Mutating an antibody Fv against a Stenotrophomonas DUF2635 protein

The target was a DUF2635 domain-containing protein from Stenotrophomonas: MNTAFLVPRKGLTVLQPRSAKNPTPVPLPAEGATVPLTSYWRRRLAVGDVVHSPPPKAAKTTITDKTGE

The starting Fv, numbered sequentially along each chain, was: VH: QVQLQQSAAELARPGASVKMSCKASGYTFTNYDMHWIKQRPGQGLEWIGYIYPDDGESEYNQKFRDKTTLTADKSSSTAYMQLSSLTSEDSAVYYCARLQLITNSLDYWGQGTLVTVSA VL: QAVVTQESALTTSPGETVTLTCRSSTGAITTGDYVNWVQEKPDHLFTGLIGGTSNRVPGVPARFSGSLIGDKAALTITGAQTEDEAIYFCALEYGSPWVFGGGTKLTVL

Here is the predicted structure of the unmutated complex.
């Protein structure tokens, strides 16, 4: 599954997809989040409602740290 | 102009599989999701799933997850849907439809493929 | 499981304004549902009209518009024409599965 770290365009509230578990949609955080690149998010990218951004880095201990987004 | 040309009607026996096609023309096949929709008389329209031909990303309606397989061939600009373990409940017309990313619309539809499952 | 409900049939006359509605069993329809409207004409001829609740597909006549009215989505045909006689479906994105309404048969007399 391809993922991307996306942020909302400045000043825009972008809702996350509703689901059976979460029927009330919640906004994508203003600082961004990693989301799966589903049709929903590809459409949000295509119109410029969200943009790619480098994810916040996890704390690292050495250059051998293999965590990444 | 955008066209979605679907394969010919299928007549099949219970327990068999069929694989139908949707050939796209008039646009860049890999840039748009291809959706599949089932229409039975009296049952209305049911969404089956989509495939994104660029990378094969797909989502399925859970009702059809074990019934259907969506694939795409970029070199021929053709999307495929395979139905397995056919029953009479699978007798329907099946459509492919393109999702336009900007308008968020199922803008162009194929003409449908009739599947008839009979003993 | 979400159920999307539409009027089963409506009748209008050429030149009249008619509004078709789309309701969800799970609650109010919002802009986050990205409502689609599609038209079915005889011989299984499907054409997309509206996506994202209000975005008209290029080439669709301006008399077709999509909106939210209260808790429902609406397709309004301003100045209906005889060629608008068709079945109209709405569809909602609901998490993973898209859900279609039962369709409204519009008669233009």
């Amino acid at each position: 599954m391809n993922t991307a770290f996306l942020v909302p365009r400045k000043g825009l509230t972008v809702l996350q997809p509703r689901s059976a578990k979460n029927p009330t949609p919640v906004p994508l955080p203003a600082e961004g989040a990693t989301v799966p690149l589903t049709s929903y998010w590809r459409r949000r990218l295509a119109v410029g409602d969200v943009v790619h951004s480098p994810p916040p880095k996890a704390a690292k201990t050495t250059i051998t740290d293999k965590t990444g987004e | 102009q955008v066209q979605l040309q679907q394969s010919a009607a299928e007549l099949a026996r219970p327990g068999a599989s069929v694989k139908m096609s949707c050939k796209a023309s008039g646009y860049t096949f890999t840039n748009y999701d291809m959706h599949w929709i089932k229409q039975r008389p009296g049952q209305g329209l049911e969404w089956i799933g989509y495939i994104y031909p660029d990378d094969g990303e797909s989502e399925y309606n859970q009702k059809f997850r074990d019934k259907t397989t969506l694939t795409a061939d970029k070199s021929s600009s053709t999307a495929y849907m395979q139905l397995s373990s056919l029953t009479s409940e699978d007798s329907a017309v099946y459509y492919c439809a393109r999702l336009q990313l900007i308008t968020n619309s199922l803008d162009y539809w194929g003409q449908g493929t009739l599947v008839t499952v009979s003993a | 499981q979400a159920v999307v409900t539409q009027e089963s049939a409506l009748t209008t006359s050429p030149g009249e304004t008619v509004t078709l509605t789309c309701r969800s069993s799970t609650g109010a329809i919002t802009t986050g549902d990205y409502v689609n409207w599609v038209q079915e004409k005889p011989d299984h001829l499907f054409t997309g009209l509206i996506g994202g609740t209000s975005n008209r597909v290029p080439g669709v006549p301006a008399r077709f518009s999509g909106s939210l009215i209260g808790d429902k989505a609406a397709l309004t045909i301003t100045g209906a024409q005889t060629e608008d006689e068709a079945i109209y479906f709405c569809a909602l994105e609901y998490g993973s599965p898209w859900v279609f309404g039962g369709g409204t048969k519009l008669t233009v007399l």

All structures and outcomes here were computed, not measured.

The variant with heavy-chain Y52->N and light-chain Y34->L was predicted to bind far less tightly than its parent, the starting Fv. In CDR-H2, Y52 had rested against target R42, which asparagine hardly reached. The CDR-L1 leucine still met target Y40 and R44, but the pose shifted and heavy-chain D55 lost its hydrogen bond to target N2.

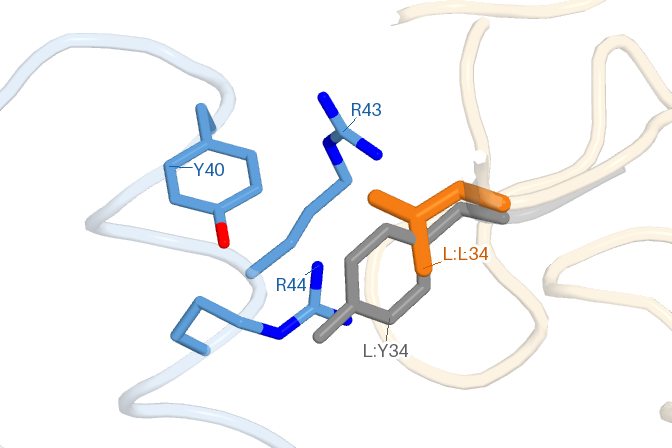
Light-chain Y34->L, with the old binder overlaid on the new pose, the old side chain gray, the new one orange, and target Y40, R43 and R44 blue. In every panel, a dashed line is a polar contact in that particular model; the text counts only contacts that most of the models share.

With heavy-chain L101->V and N104->D plus light-chain Y34->F, predicted affinity rose. In CDR-H3, D104 turned hydrogen bonds with target R43 and R44 into salt bridges, plausibly outweighing the packing lost at target A46. F34 kept the tyrosine's contacts without its hydroxyl. This became the parent.

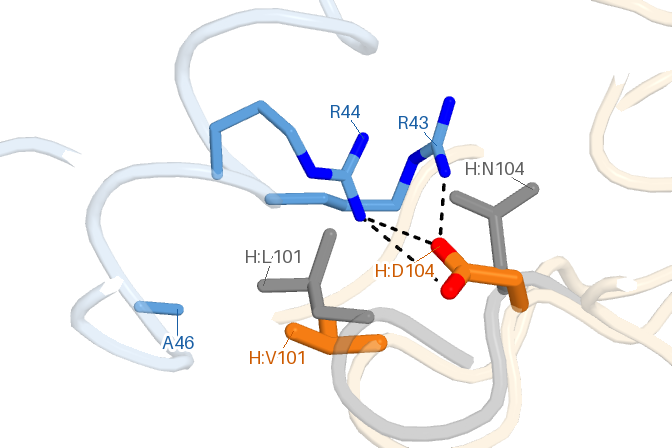
Heavy-chain L101->V and N104->D beside target R43, R44 and A46.

Once heavy-chain Y50->K and light-chain F34->P and Y94->S were made, the modelled grip was far looser. Y50, in CDR-H2, had packed against target S39 and hydrogen-bonded to its backbone. Lysine instead put a positive charge near target R42, a likely source of repulsion, while proline lost contact with target R44.

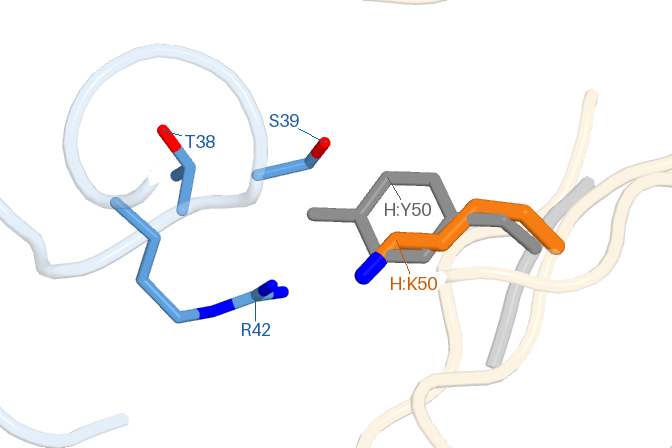
Heavy-chain Y50->K beside target T38, S39 and R42.

Heavy-chain E57->L and D104->P with light-chain G95->N made predicted binding deteriorate sharply. The two acids had formed salt bridges with target R42, R43 and R44. Their nonpolar replacements offered only packing, probably a poor trade on such a basic surface, and the pose moved.

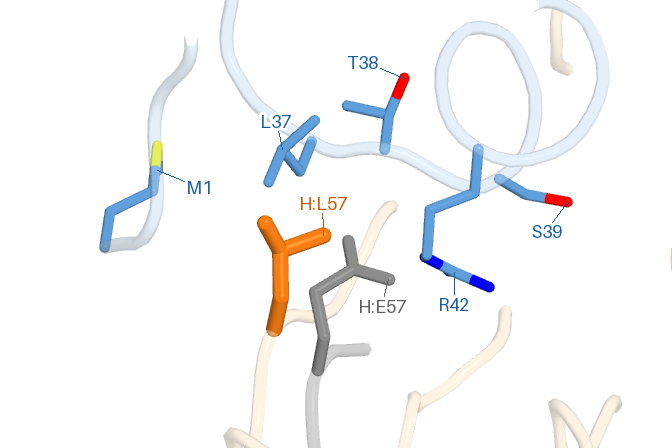
Heavy-chain E57->L beside target M1, T38 and R42.

For light-chain E93->L and Y94->K, computed affinity was greatly diminished. These CDR-L3 positions had supplied a salt bridge to target R43 and packing against target R18. The variant could not be placed reliably, so its contacts explained nothing, though a more positive loop could be unwelcome among arginines.

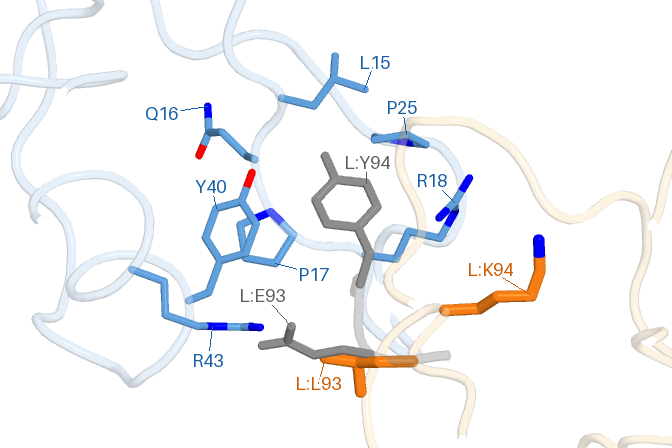
Light-chain E93->L and Y94->K with target R18, Y40 and R43.

With heavy-chain Y50->E and light-chain A28->N, the Fv appeared in the prediction to bind less tightly. Glutamate only grazed target S39, and heavy-chain E57 lost its salt bridge to target R42. A new backbone hydrogen bond between N28 and target R18 apparently did not compensate. Extra negative charge was not enough in itself.

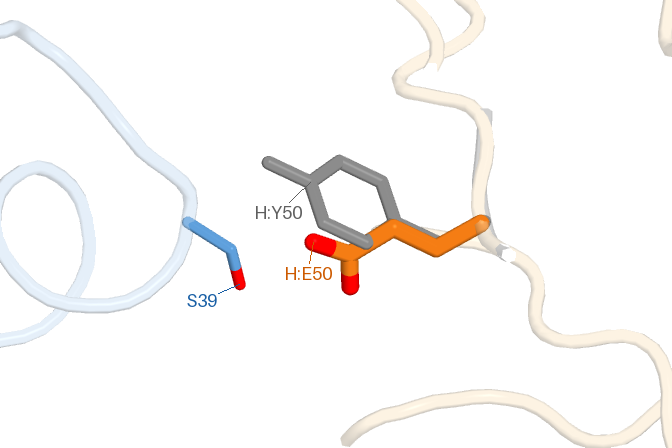
Heavy-chain Y50->E near target S39, with the old binder overlaid on the new pose.

The heavy-chain D55->L and E57->I variant was predicted to bind less tightly than the parent. L55 made no lasting contact, and I57 gave up both the packing against target M1 and the salt bridge to target R42. This part of CDR-H2 seemed to offer hydrophobic side chains little to work with.

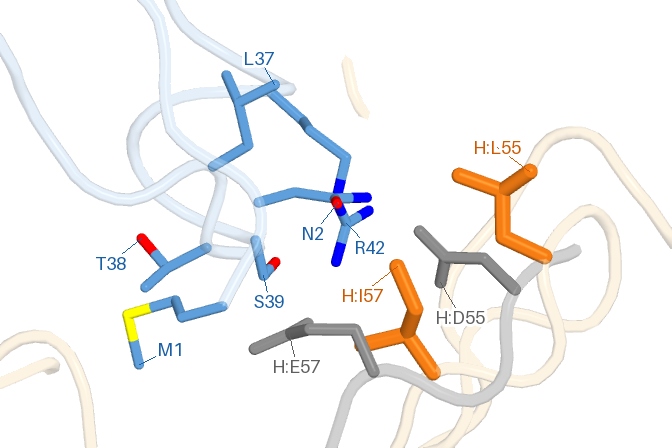
Heavy-chain D55->L and E57->I with target M1, N2 and R42.

With heavy-chain E57->Q and light-chain P97->G, predicted affinity rose. Glutamine held target R42 through a hydrogen bond, suggesting that a neutral polar group was sufficient there. Neither proline nor glycine made steady contact, but nearby light-chain Y94 gained packing against target S19 and a hydrogen bond to the target A20 backbone, perhaps because glycine let CDR-L3 settle differently. Both mutations were carried forward.

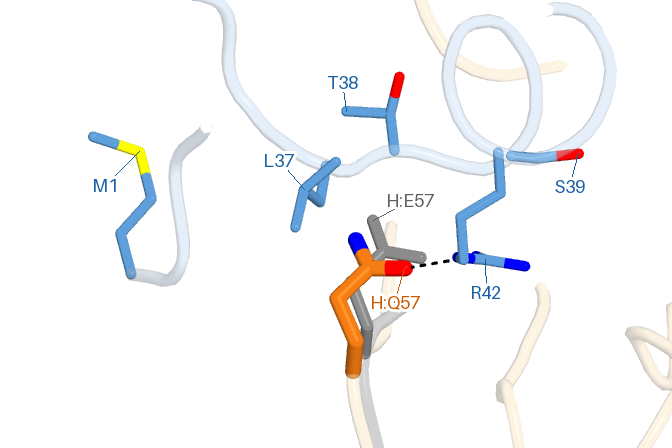
Heavy-chain E57->Q beside target M1, S39 and R42.

Once light-chain F34->Q and E93->I were made, the modelled grip was about as tight as the parent's. Isoleucine exchanged the salt bridge to target R43 for packing against target P17 and Y40. Glutamine lost touch with target R44 but hydrogen-bonded to R43, possibly covering for the missing acid. The parent stayed.

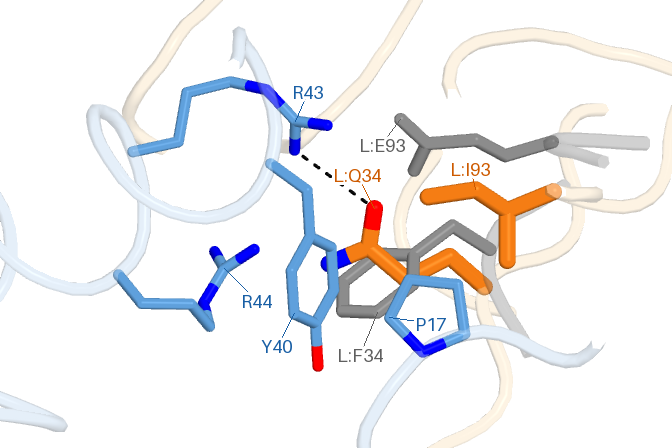
Light-chain F34->Q and E93->I beside target P17, Y40, R43 and R44.

Heavy-chain Y50->R with light-chain G95->N weakened predicted binding. Arginine still lay against target S39, but lost the backbone hydrogen bond and brought like charge near target R42. N95 added contacts with target S19 and A20, so the arginine was the likelier cause.

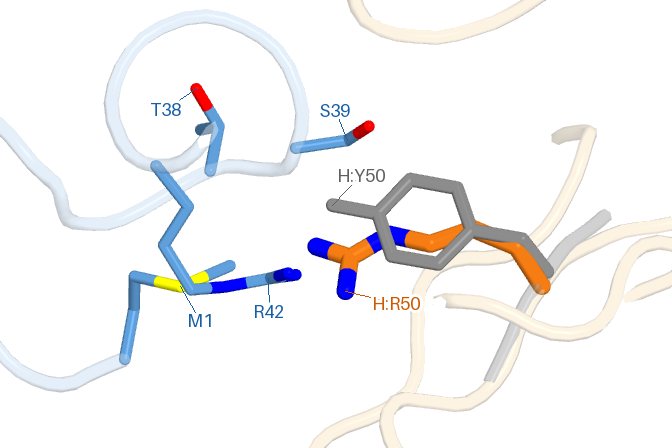
Heavy-chain Y50->R beside target S39 and R42.

For heavy-chain V101->L and D104->N, computed affinity was diminished. Both mutations restored starting residues. Leucine packed against target R43 as valine had, whereas asparagine kept only a hydrogen bond and packing with R43 in place of salt bridges to target R43 and R44. That supported the value of the charge on D104, without isolating it.

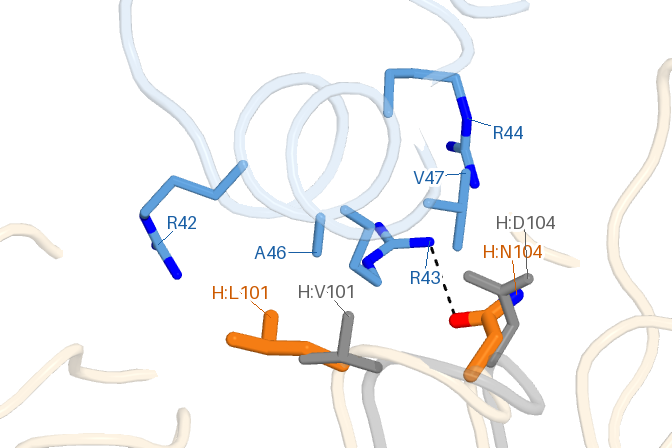
Heavy-chain V101->L and D104->N beside target R43, R44 and A46.

With heavy-chain I102->T and L106->F plus light-chain G95->N, the modelled Fv appeared to bind more tightly. N95 kept glycine's backbone hydrogen bond with target R18, while adding packing against target S19 and a hydrogen bond to the target A20 backbone. In CDR-H3, position 102 only brushed target V47 and position 106 had no stable contact, before or after. N95 was the most visible explanation, though the others may have helped indirectly. All three entered the parent.

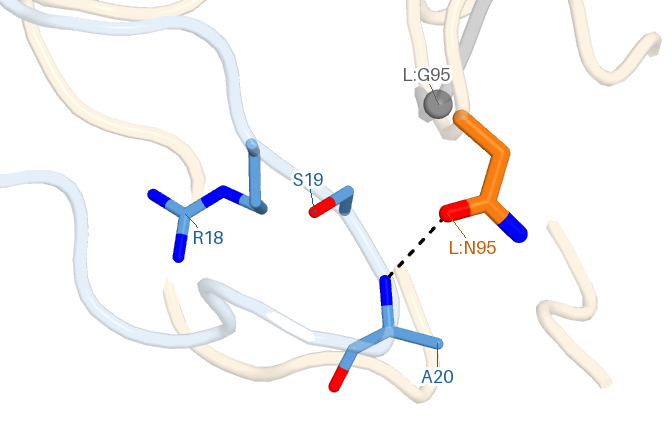
Light-chain G95->N beside target R18, S19 and A20.

The variant with heavy-chain V101->L and D104->N plus light-chain Y94->W was predicted to bind about as tightly as this new parent. The D104 salt bridges disappeared again, but leucine spread across target R42, R43 and A46, and tryptophan covered target R18 through A20 and reached P23. Broader packing may have offset the lost charge. The variant was not kept.

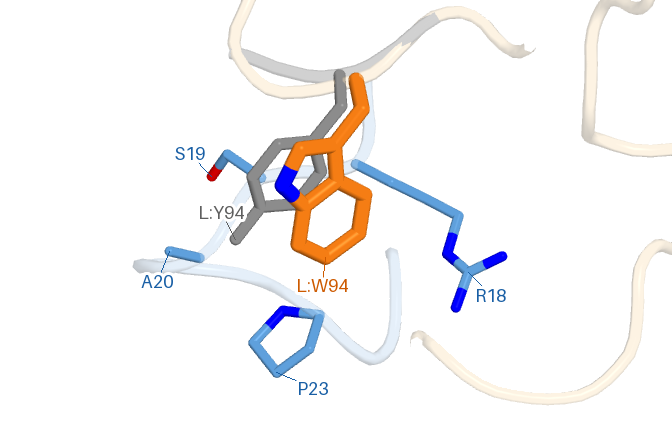
Light-chain Y94->W beside target R18, S19, A20 and P23.

With heavy-chain Y50->F and light-chain D33->R, predicted affinity fell. Phenylalanine preserved the packing against target S39 but had no hydroxyl for the hydrogen bond. The charge reversal in CDR-L1 removed a salt bridge to target R18 and put arginine near target R44. Either change could have been responsible.

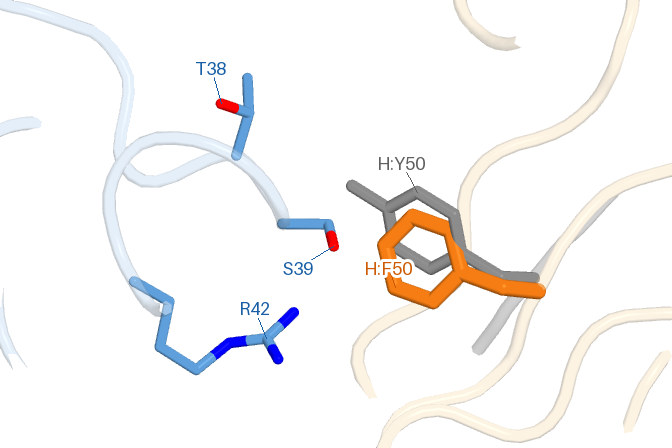
Heavy-chain Y50->F beside target T38, S39 and R42.

Once heavy-chain Y50->S, Y52->E and Q57->L were made, the expected grip was looser. Serine seemed too short to reach target S39, and leucine could not hydrogen-bond to target R42. E52 leaned against that arginine without forming a salt bridge.

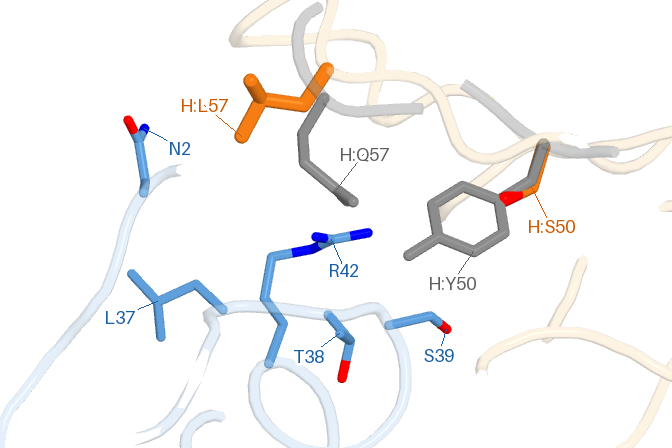
Heavy-chain Q57->L and Y50->S with target N2, S39 and R42.

Heavy-chain Y52->I with light-chain E93->M made predicted binding deteriorate. Isoleucine still touched target R42, whose salt bridge switched from heavy-chain D33 to D55. Methionine packed against target P17 and Y40 much as light-chain I93 had, but this time target R43 gained no replacement hydrogen bond, which may explain the different result.

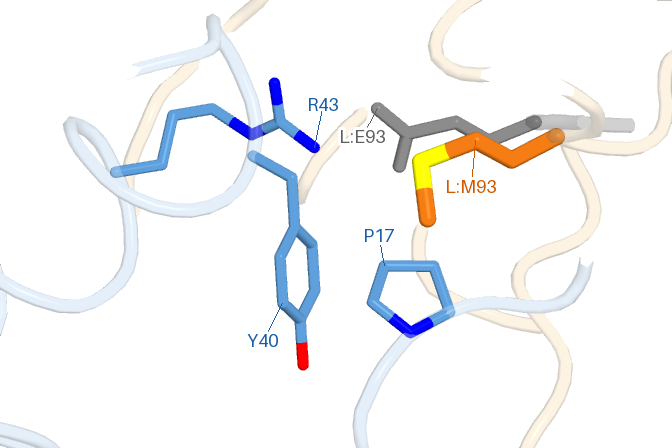
Light-chain E93->M beside target P17, Y40 and R43.

For heavy-chain Y50->W and light-chain T30->V, computed affinity was lower than the parent's. Tryptophan covered target T38 and S39 but lost the backbone hydrogen bond, while valine, like threonine, only skimmed the target. A larger ring seemed no substitute for the tyrosine hydroxyl.

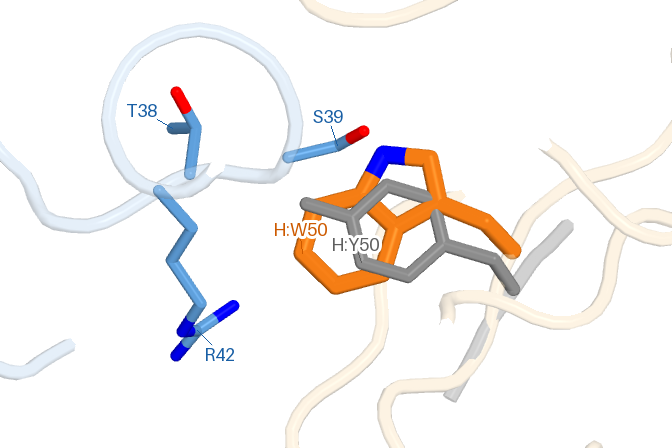
Heavy-chain Y50->W beside target T38, S39 and R42.

The best design overall carried heavy-chain E57->Q, L101->V, I102->T, N104->D and L106->F with light-chain Y34->F, G95->N and P97->G. It had a confidently modelled interface and was predicted to bind far more tightly than the starting Fv.

Its sequence was: VH: QVQLQQSAAELARPGASVKMSCKASGYTFTNYDMHWIKQRPGQGLEWIGYIYPDDGQSEYNQKFRDKTTLTADKSSSTAYMQLSSLTSEDSAVYYCARLQVTTDSFDYWGQGTLVTVSA VL: QAVVTQESALTTSPGETVTLTCRSSTGAITTGDFVNWVQEKPDHLFTGLIGGTSNRVPGVPARFSGSLIGDKAALTITGAQTEDEAIYFCALEYNSGWVFGGGTKLTVL

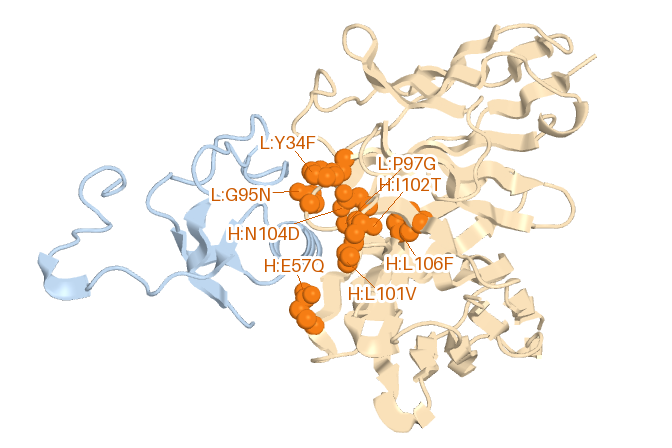
The final complex, with the target pale blue, the binder pale orange and side chains that differ from the start as orange spheres.

Against this target, the predictions favored well-placed acids facing its arginines: heavy-chain D33 for R42, heavy-chain D104 for R43 and R44, light-chain E93 for R43 and light-chain D33 for R18. They preferred tyrosine at heavy-chain 50, where it both packed against and hydrogen-bonded to target S39. Every variant replacing it fared worse, although each carried other mutations. Around target R42 they favored aromatic heavy-chain Y52 and polar Q57. Light-chain F34 supplied a ring for target Y40 and R44, while an aromatic at light-chain 94 and asparagine at 95 suited the target loop from R18 to A20.

The predictions argued against positive charge at heavy-chain 50 or light-chain 33, hydrophobic residues at heavy-chain 57 and proline at contact positions. Variants that gave up a salt bridge held their ground only when new hydrogen bonds or broader packing came with the change.